Target: C-type cytochrome from Rhodoblastus acidophilus

Target sequence: MAFFNRGSLSLAASFIVLFSAGAVRAEDSKPAAVSPQAVQAKLVFCKTCHGLSGQGFLGAQPIPRLAGQQPEYIAYELTALKEHRRTDPFMNEVTKGLSPEMIQAVSTQFKDLNPPPASPGPQALVAAGKKIYDEGVPSEEVPPCSACHGEDANGAGEFPRLAGQIYEYMVRELEEWDSIRGLDPKKPDNAAIMSPIAHKLSKDQKRAVSAYLSNLK

Starting binder sequence: MDLEEKREKQVENAKEDPKKLLKLIIDMYRKGEFDDPDDIEEIAKGLEIPYKIMSPPNPVGQKLYQKAREAAEDDDDEDFEEYLEKLLEILEEN

All structures and outcomes here are computed predictions, with no experimental confirmation.

## Trial 1

Q: Is M28->E/L47->D/I49->V in the binder predicted to make association with the target less stable?

A: Yes, far less stable, so the starting design remains the incumbent. Binder M28 rests against target Q40 and V44, binder L47 grazes target T48, and binder I49 meets target C49. The variant has no reliable placement; burying carboxylates where nonpolar side chains sat is a plausible cause.

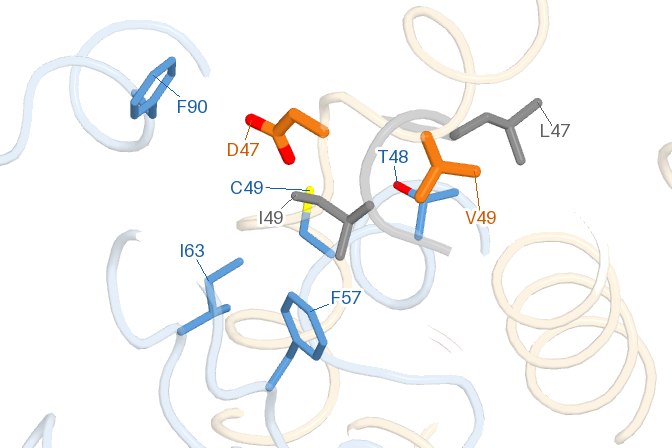
Binder I49->V/L47->D overlaid on the incumbent's pose near target T48 and C49, with old side chains gray, new ones orange and target residues blue. The close-ups each come from a single predicted structure, whose polar contacts are dashed; the text goes by what most predictions agree on, which may be fewer bonds.

## Trial 2

Q: Is the L21->Y/D39->E variant expected to keep, gain or lose binding?

A: It is likely to lose a great deal. In the incumbent, L21 on helix 1 lies against target K47 and L52, and D39 on helix 2 touches target A41. Both replacements are larger and may crowd the interface, but the variant's position is too uncertain to tell.

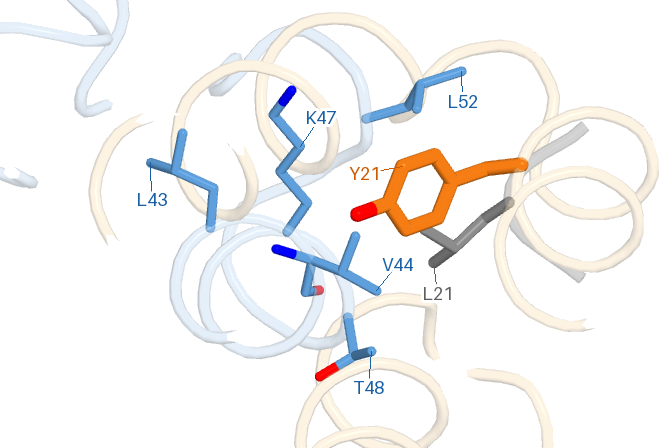
Binder L21->Y overlaid on the incumbent's pose near target K47, T48 and L52.

## Trial 3

Q: Any predicted binding penalty from K20->N/L21->S?

A: Yes, a large one. Binder K20 and L21 both cover target L52. Shorter, polar side chains probably strip away that hydrocarbon cover, though no dependable complex emerges to confirm it.

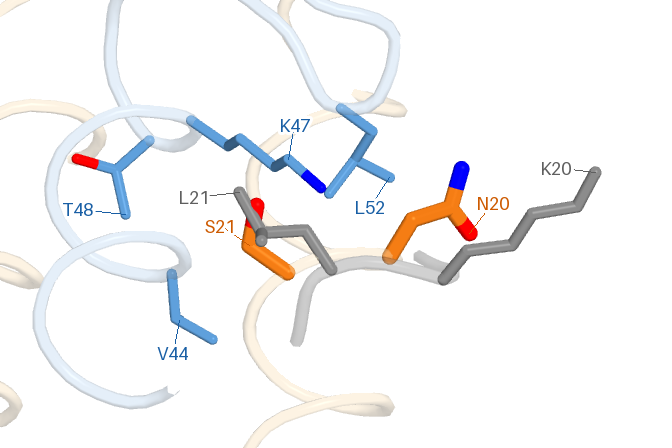
Binder K20->N/L21->S near target K47, T48 and L52.

## Trial 4

Q: Were the binder to carry D17->Y/L21->S, how would it fare relative to the incumbent?

A: Likely far worse. Binder D17 on helix 1 touches target L52 and hydrogen-bonds to target Q55; the new contacts cannot be trusted. Every variant lacking binder L21 so far fares badly, suggesting that this leucine matters, although none changes it alone.

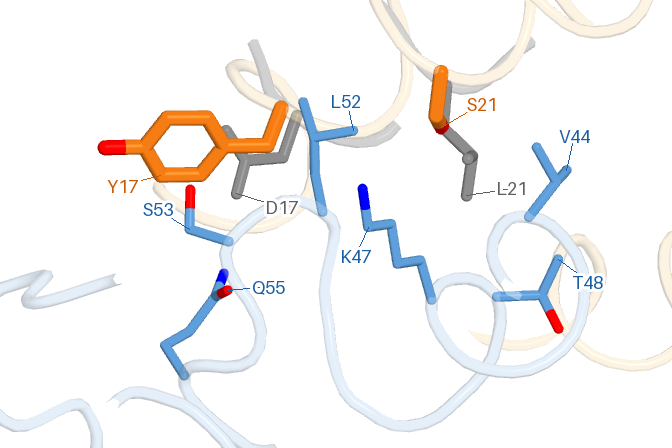
Binder D17->Y/L21->S overlaid on the incumbent's pose near target K47, L52 and Q55.

## Trial 5

Q: Good or bad for predicted binding: A14->S/I43->F?

A: Very bad. Binder A14 on helix 1 has no lasting target contact, whereas I43 on helix 2 nestles against target V44 and F45. The variant finds no convincing fit, perhaps because a rigid ring is too large for that space.

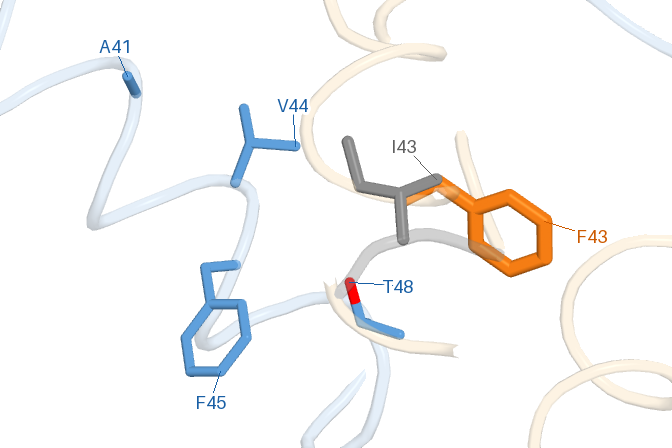
Binder I43->F near target V44 and F45.

## Trial 6

Q: Does F34->Y/I43->L make the modelled association less stable?

A: Yes, much less stable. Binder F34, in a loop, touches target A41, near where binder I43 meets target V44 and F45. Adding a hydroxyl and moving a branch look conservative, yet the variant cannot be placed with confidence. This patch may demand a precise shape.

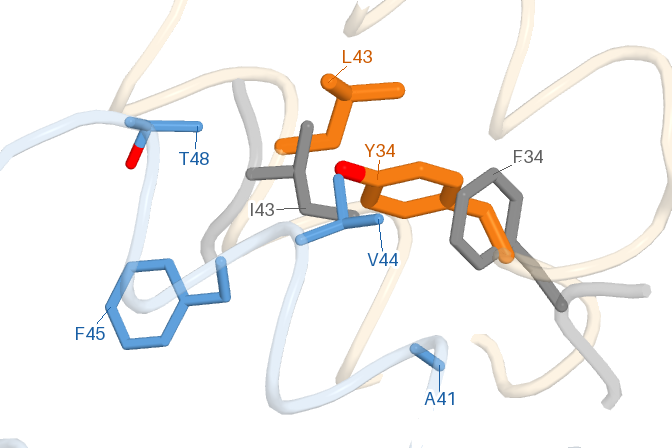
Binder F34->Y/I43->L overlaid on the incumbent's pose near target A41, V44 and F45.

## Trial 7

Q: Should we expect A14->G/I49->Y to keep, gain or lose binding?

A: It is likely to gain, and becomes the incumbent. Binder position 14 still makes no regular contact. On helix 2, Y49 keeps the contact with target C49 and also reaches target I63, so its ring may fill available nonpolar space. Binder L3 and L47 also settle against target L58 and T48, respectively. Neither replacement can be credited alone.

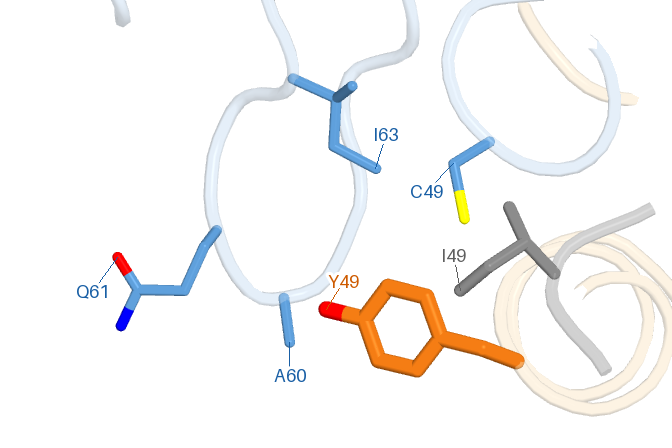
Binder I49->Y near target C49 and I63, with the old binder overlaid on the new pose.

## Trial 8

Q: Any computed binding penalty from P50->S/I53->Q?

A: None; it is a predicted bonus, and both replacements carry forward. On binder helix 2, P50 touches target F57, while its successor S50 meets target C49 and hydrogen-bonds to the backbone of target T48.

Binder Q53 retains I53's contact with target G59, adds target F57, and bonds to the backbones of target A60 and Q61, the former through its own backbone. Binder E33 and D35 gain bonds to target Q37, and binder Y49 reaches target F90. Satisfying the target's exposed backbone groups plausibly helps.

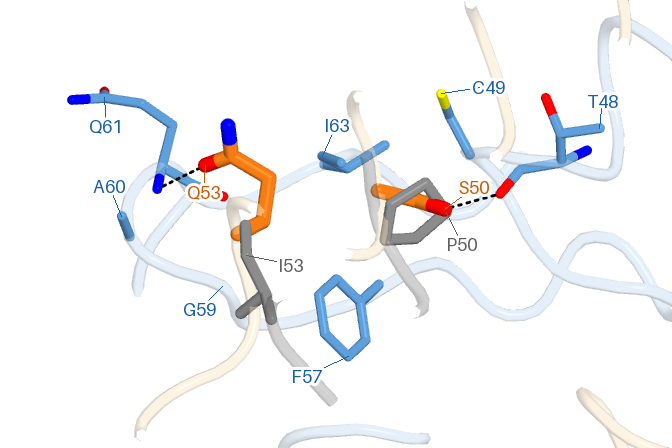
Binder P50->S/I53->Q near target T48, C49, F57, A60 and Q61.

## Trial 9

Q: How would a binder carrying D17->Y/S50->L compare with the incumbent?

A: Likely far worse. Binder Y17 trades the bond to target Q55 for bonds to the backbone of target K47, T48 and G51. Binder L50 leaves target T48 and C49 for F57. Meanwhile, binder R7 loses target L58 and G59, and binder Q10 loses target F57. The added bulk may unsettle helix 1, outweighing the new bonds.

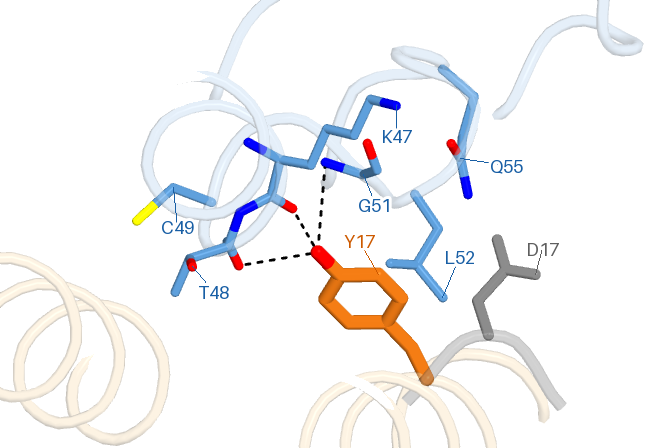
Binder D17->Y near target K47, T48, G51 and Q55.

## Trial 10

Q: Good or bad for modelled binding: S50->K/P56->G?

A: Neither, so the incumbent stays. Binder K50 gives up serine's hydrogen bond but lies along target T48, C49 and F57, and binder D17 gains a bond to the backbone of target L52. These changes may offset each other. Binder position 56 has no persistent contact either way.

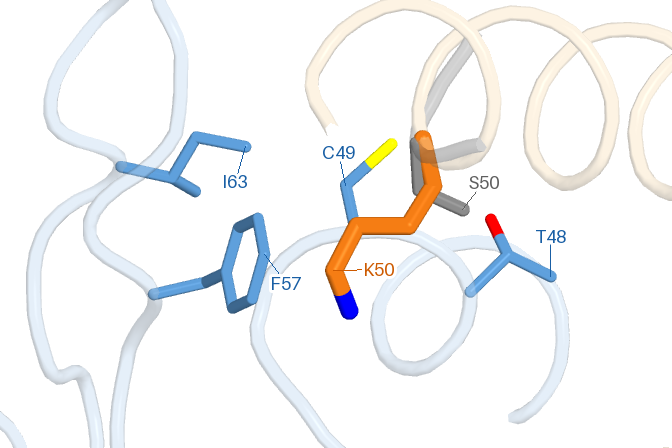
Binder S50->K near target T48, C49 and F57.

## Trial 11

Q: Does R7->E/E42->L make the predicted association less stable?

A: No, stability is about the same, and neither replacement is kept. On binder helix 1, E7 loses arginine's contacts with target L58 and G59. On helix 2, L42 still touches target F45 but cannot keep the salt bridge to target K42. That bridge may contribute little, as is common where water competes for the charges.

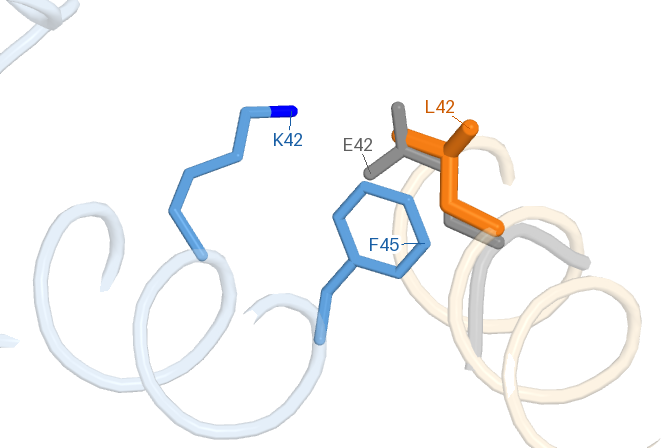
Binder E42->L near target K42 and F45.

## Trial 12

Q: Is R7->Q/L47->H expected to keep, gain or lose binding?

A: It is likely to lose heavily. Binder Q7 preserves the contacts with target L58 and G59, and binder H47 still meets target T48, so the contacts do not explain the drop. Since position 7 tolerates change in trial 11, suspicion falls on H47, whose polar ring may suit this spot less than leucine.

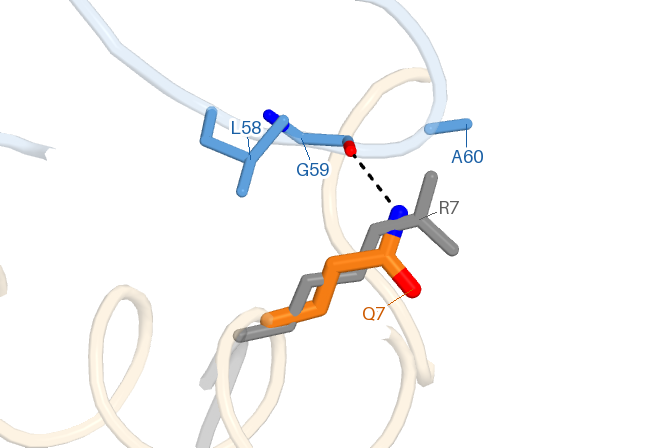
Binder R7->Q near target L58, G59 and A60.

## Trial 13

Q: Any expected binding penalty from R7->H/D17->P?

A: None predicted, and no bonus either; the incumbent stands. Binder position 7 lets go of target L58 and G59, and position 17 of target L52 and Q55. Binder K6 also loses target S119 and P120. These helix 1 contacts appear dispensable, which suggests that trial 9 suffers from more than a lost bond to target Q55.

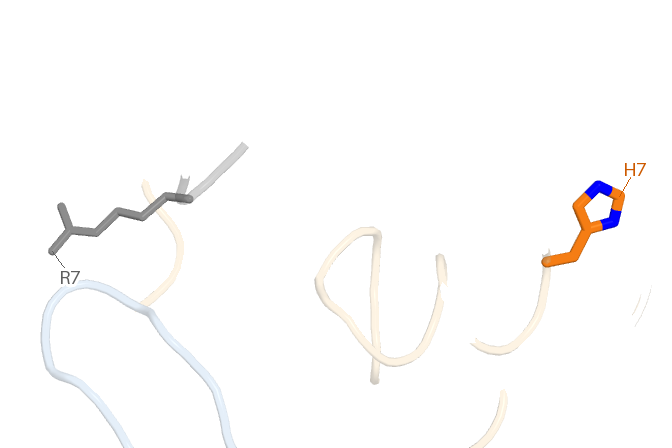
Binder R7->H, with the old binder overlaid on the new pose and no target residue near enough to draw.

## Trial 14

Q: Were the binder to carry Q10->L/K20->V/Q53->L, how would it fare?

A: Likely worse than the incumbent. Binder Q10 on helix 1 touches target F57 and L58 and bonds to the latter's backbone; L10 does neither. Binder V20 still meets target L52. Binder L53 rests on target F57, Q61 and I63 but loses the bond to Q61's backbone. Leucine's side chain cannot hydrogen-bond, so losing either glutamine may account for the decline.

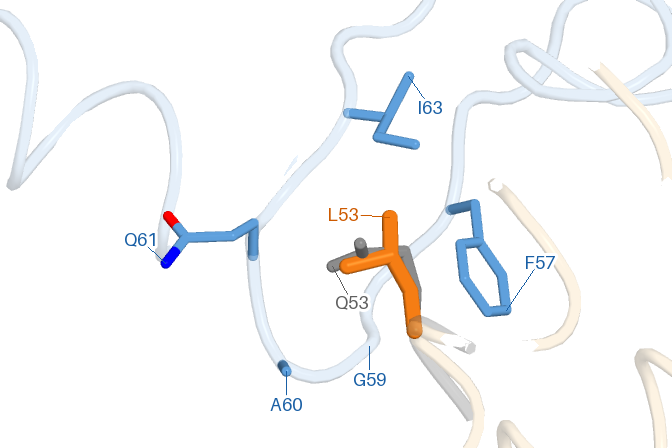
Binder Q53->L near target F57, Q61 and I63.

## Trial 15

Q: Good or bad for predicted binding: E8->K/P57->L/Y65->E?

A: Good, and all three join the incumbent. On binder helix 2, L57 reaches target G59, where P57 has no stable contact; glycine leaves room for a nonpolar side chain to approach the backbone. Binder positions 8 (helix 1) and 65 (helix 3) stay off the interface but could act indirectly. Binder L3, R7 and V11 gain contacts with target E168, A60 and F57, respectively, suggesting a closer fit around the loop.

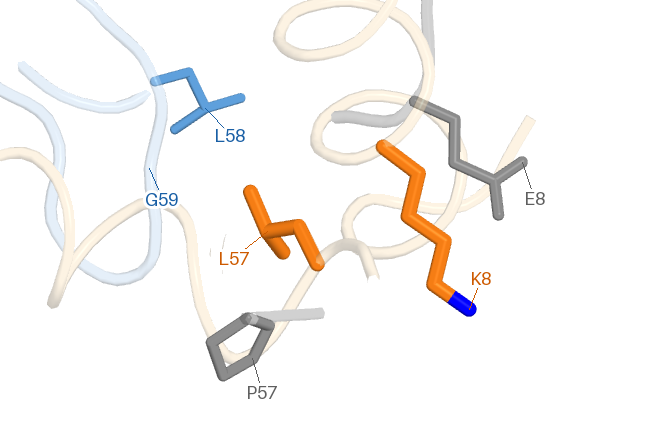
Binder P57->L/E8->K with target L58 and G59, the old binder overlaid on the new pose.

## Trial 16

Q: Does I25->A/Y51->F/P56->K make the computed association less stable?

A: Yes, far less stable, so the incumbent remains. On binder helix 1, A25 no longer reaches target V44 as I25 does. The binder shifts, and its M28 also loses target V44, though its L24 moves in. Binder position 51 stays out of contact, while K56 presses on target A60, which P56 only brushes. Disturbed packing around target V44 is a plausible cause, but is not isolated.

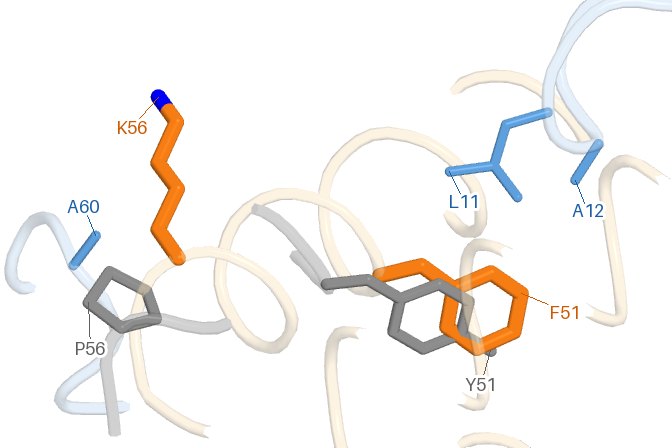
Binder P56->K/Y51->F with target L11, A12 and A60.

## What the predictions favor

The best design comes from trial 15 and is predicted to bind far better than the start. It carries E8->K/A14->G/I49->Y/P50->S/I53->Q/P57->L/Y65->E.

Final binder sequence: MDLEEKRKKQVENGKEDPKKLLKLIIDMYRKGEFDDPDDIEEIAKGLEYSYKQMSPLNPVGQKLEQKAREAAEDDDDEDFEEYLEKLLEILEEN

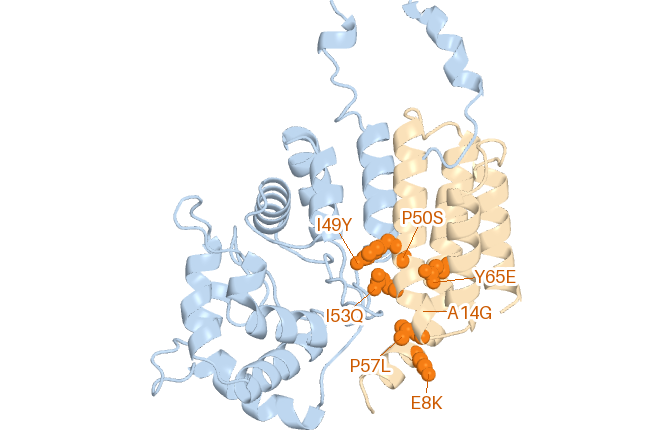
The final complex, with the target pale blue, the binder pale orange and side chains that differ from the start as orange spheres.

Along the target helix from Q40 to T48, the predictions favor closely fitted nonpolar side chains: binder L21, I25, M28, F34, I43 and L47. Beside target C49, they favor an aromatic at binder position 49 and serine at 50, where lysine also seems tolerated.

At the target loop from F57 to Q61, they favor backbone hydrogen bonds from binder Q10 and Q53, with nonpolar cover from binder L57. The contacts of binder R7, D17 and E42 appear less essential.

Because every trial combines replacements, these assignments are inferences. The predictions argue against shrinking, enlarging or adding polarity to the nonpolar face, against reshaping binder I43, and against trading both glutamines for leucines.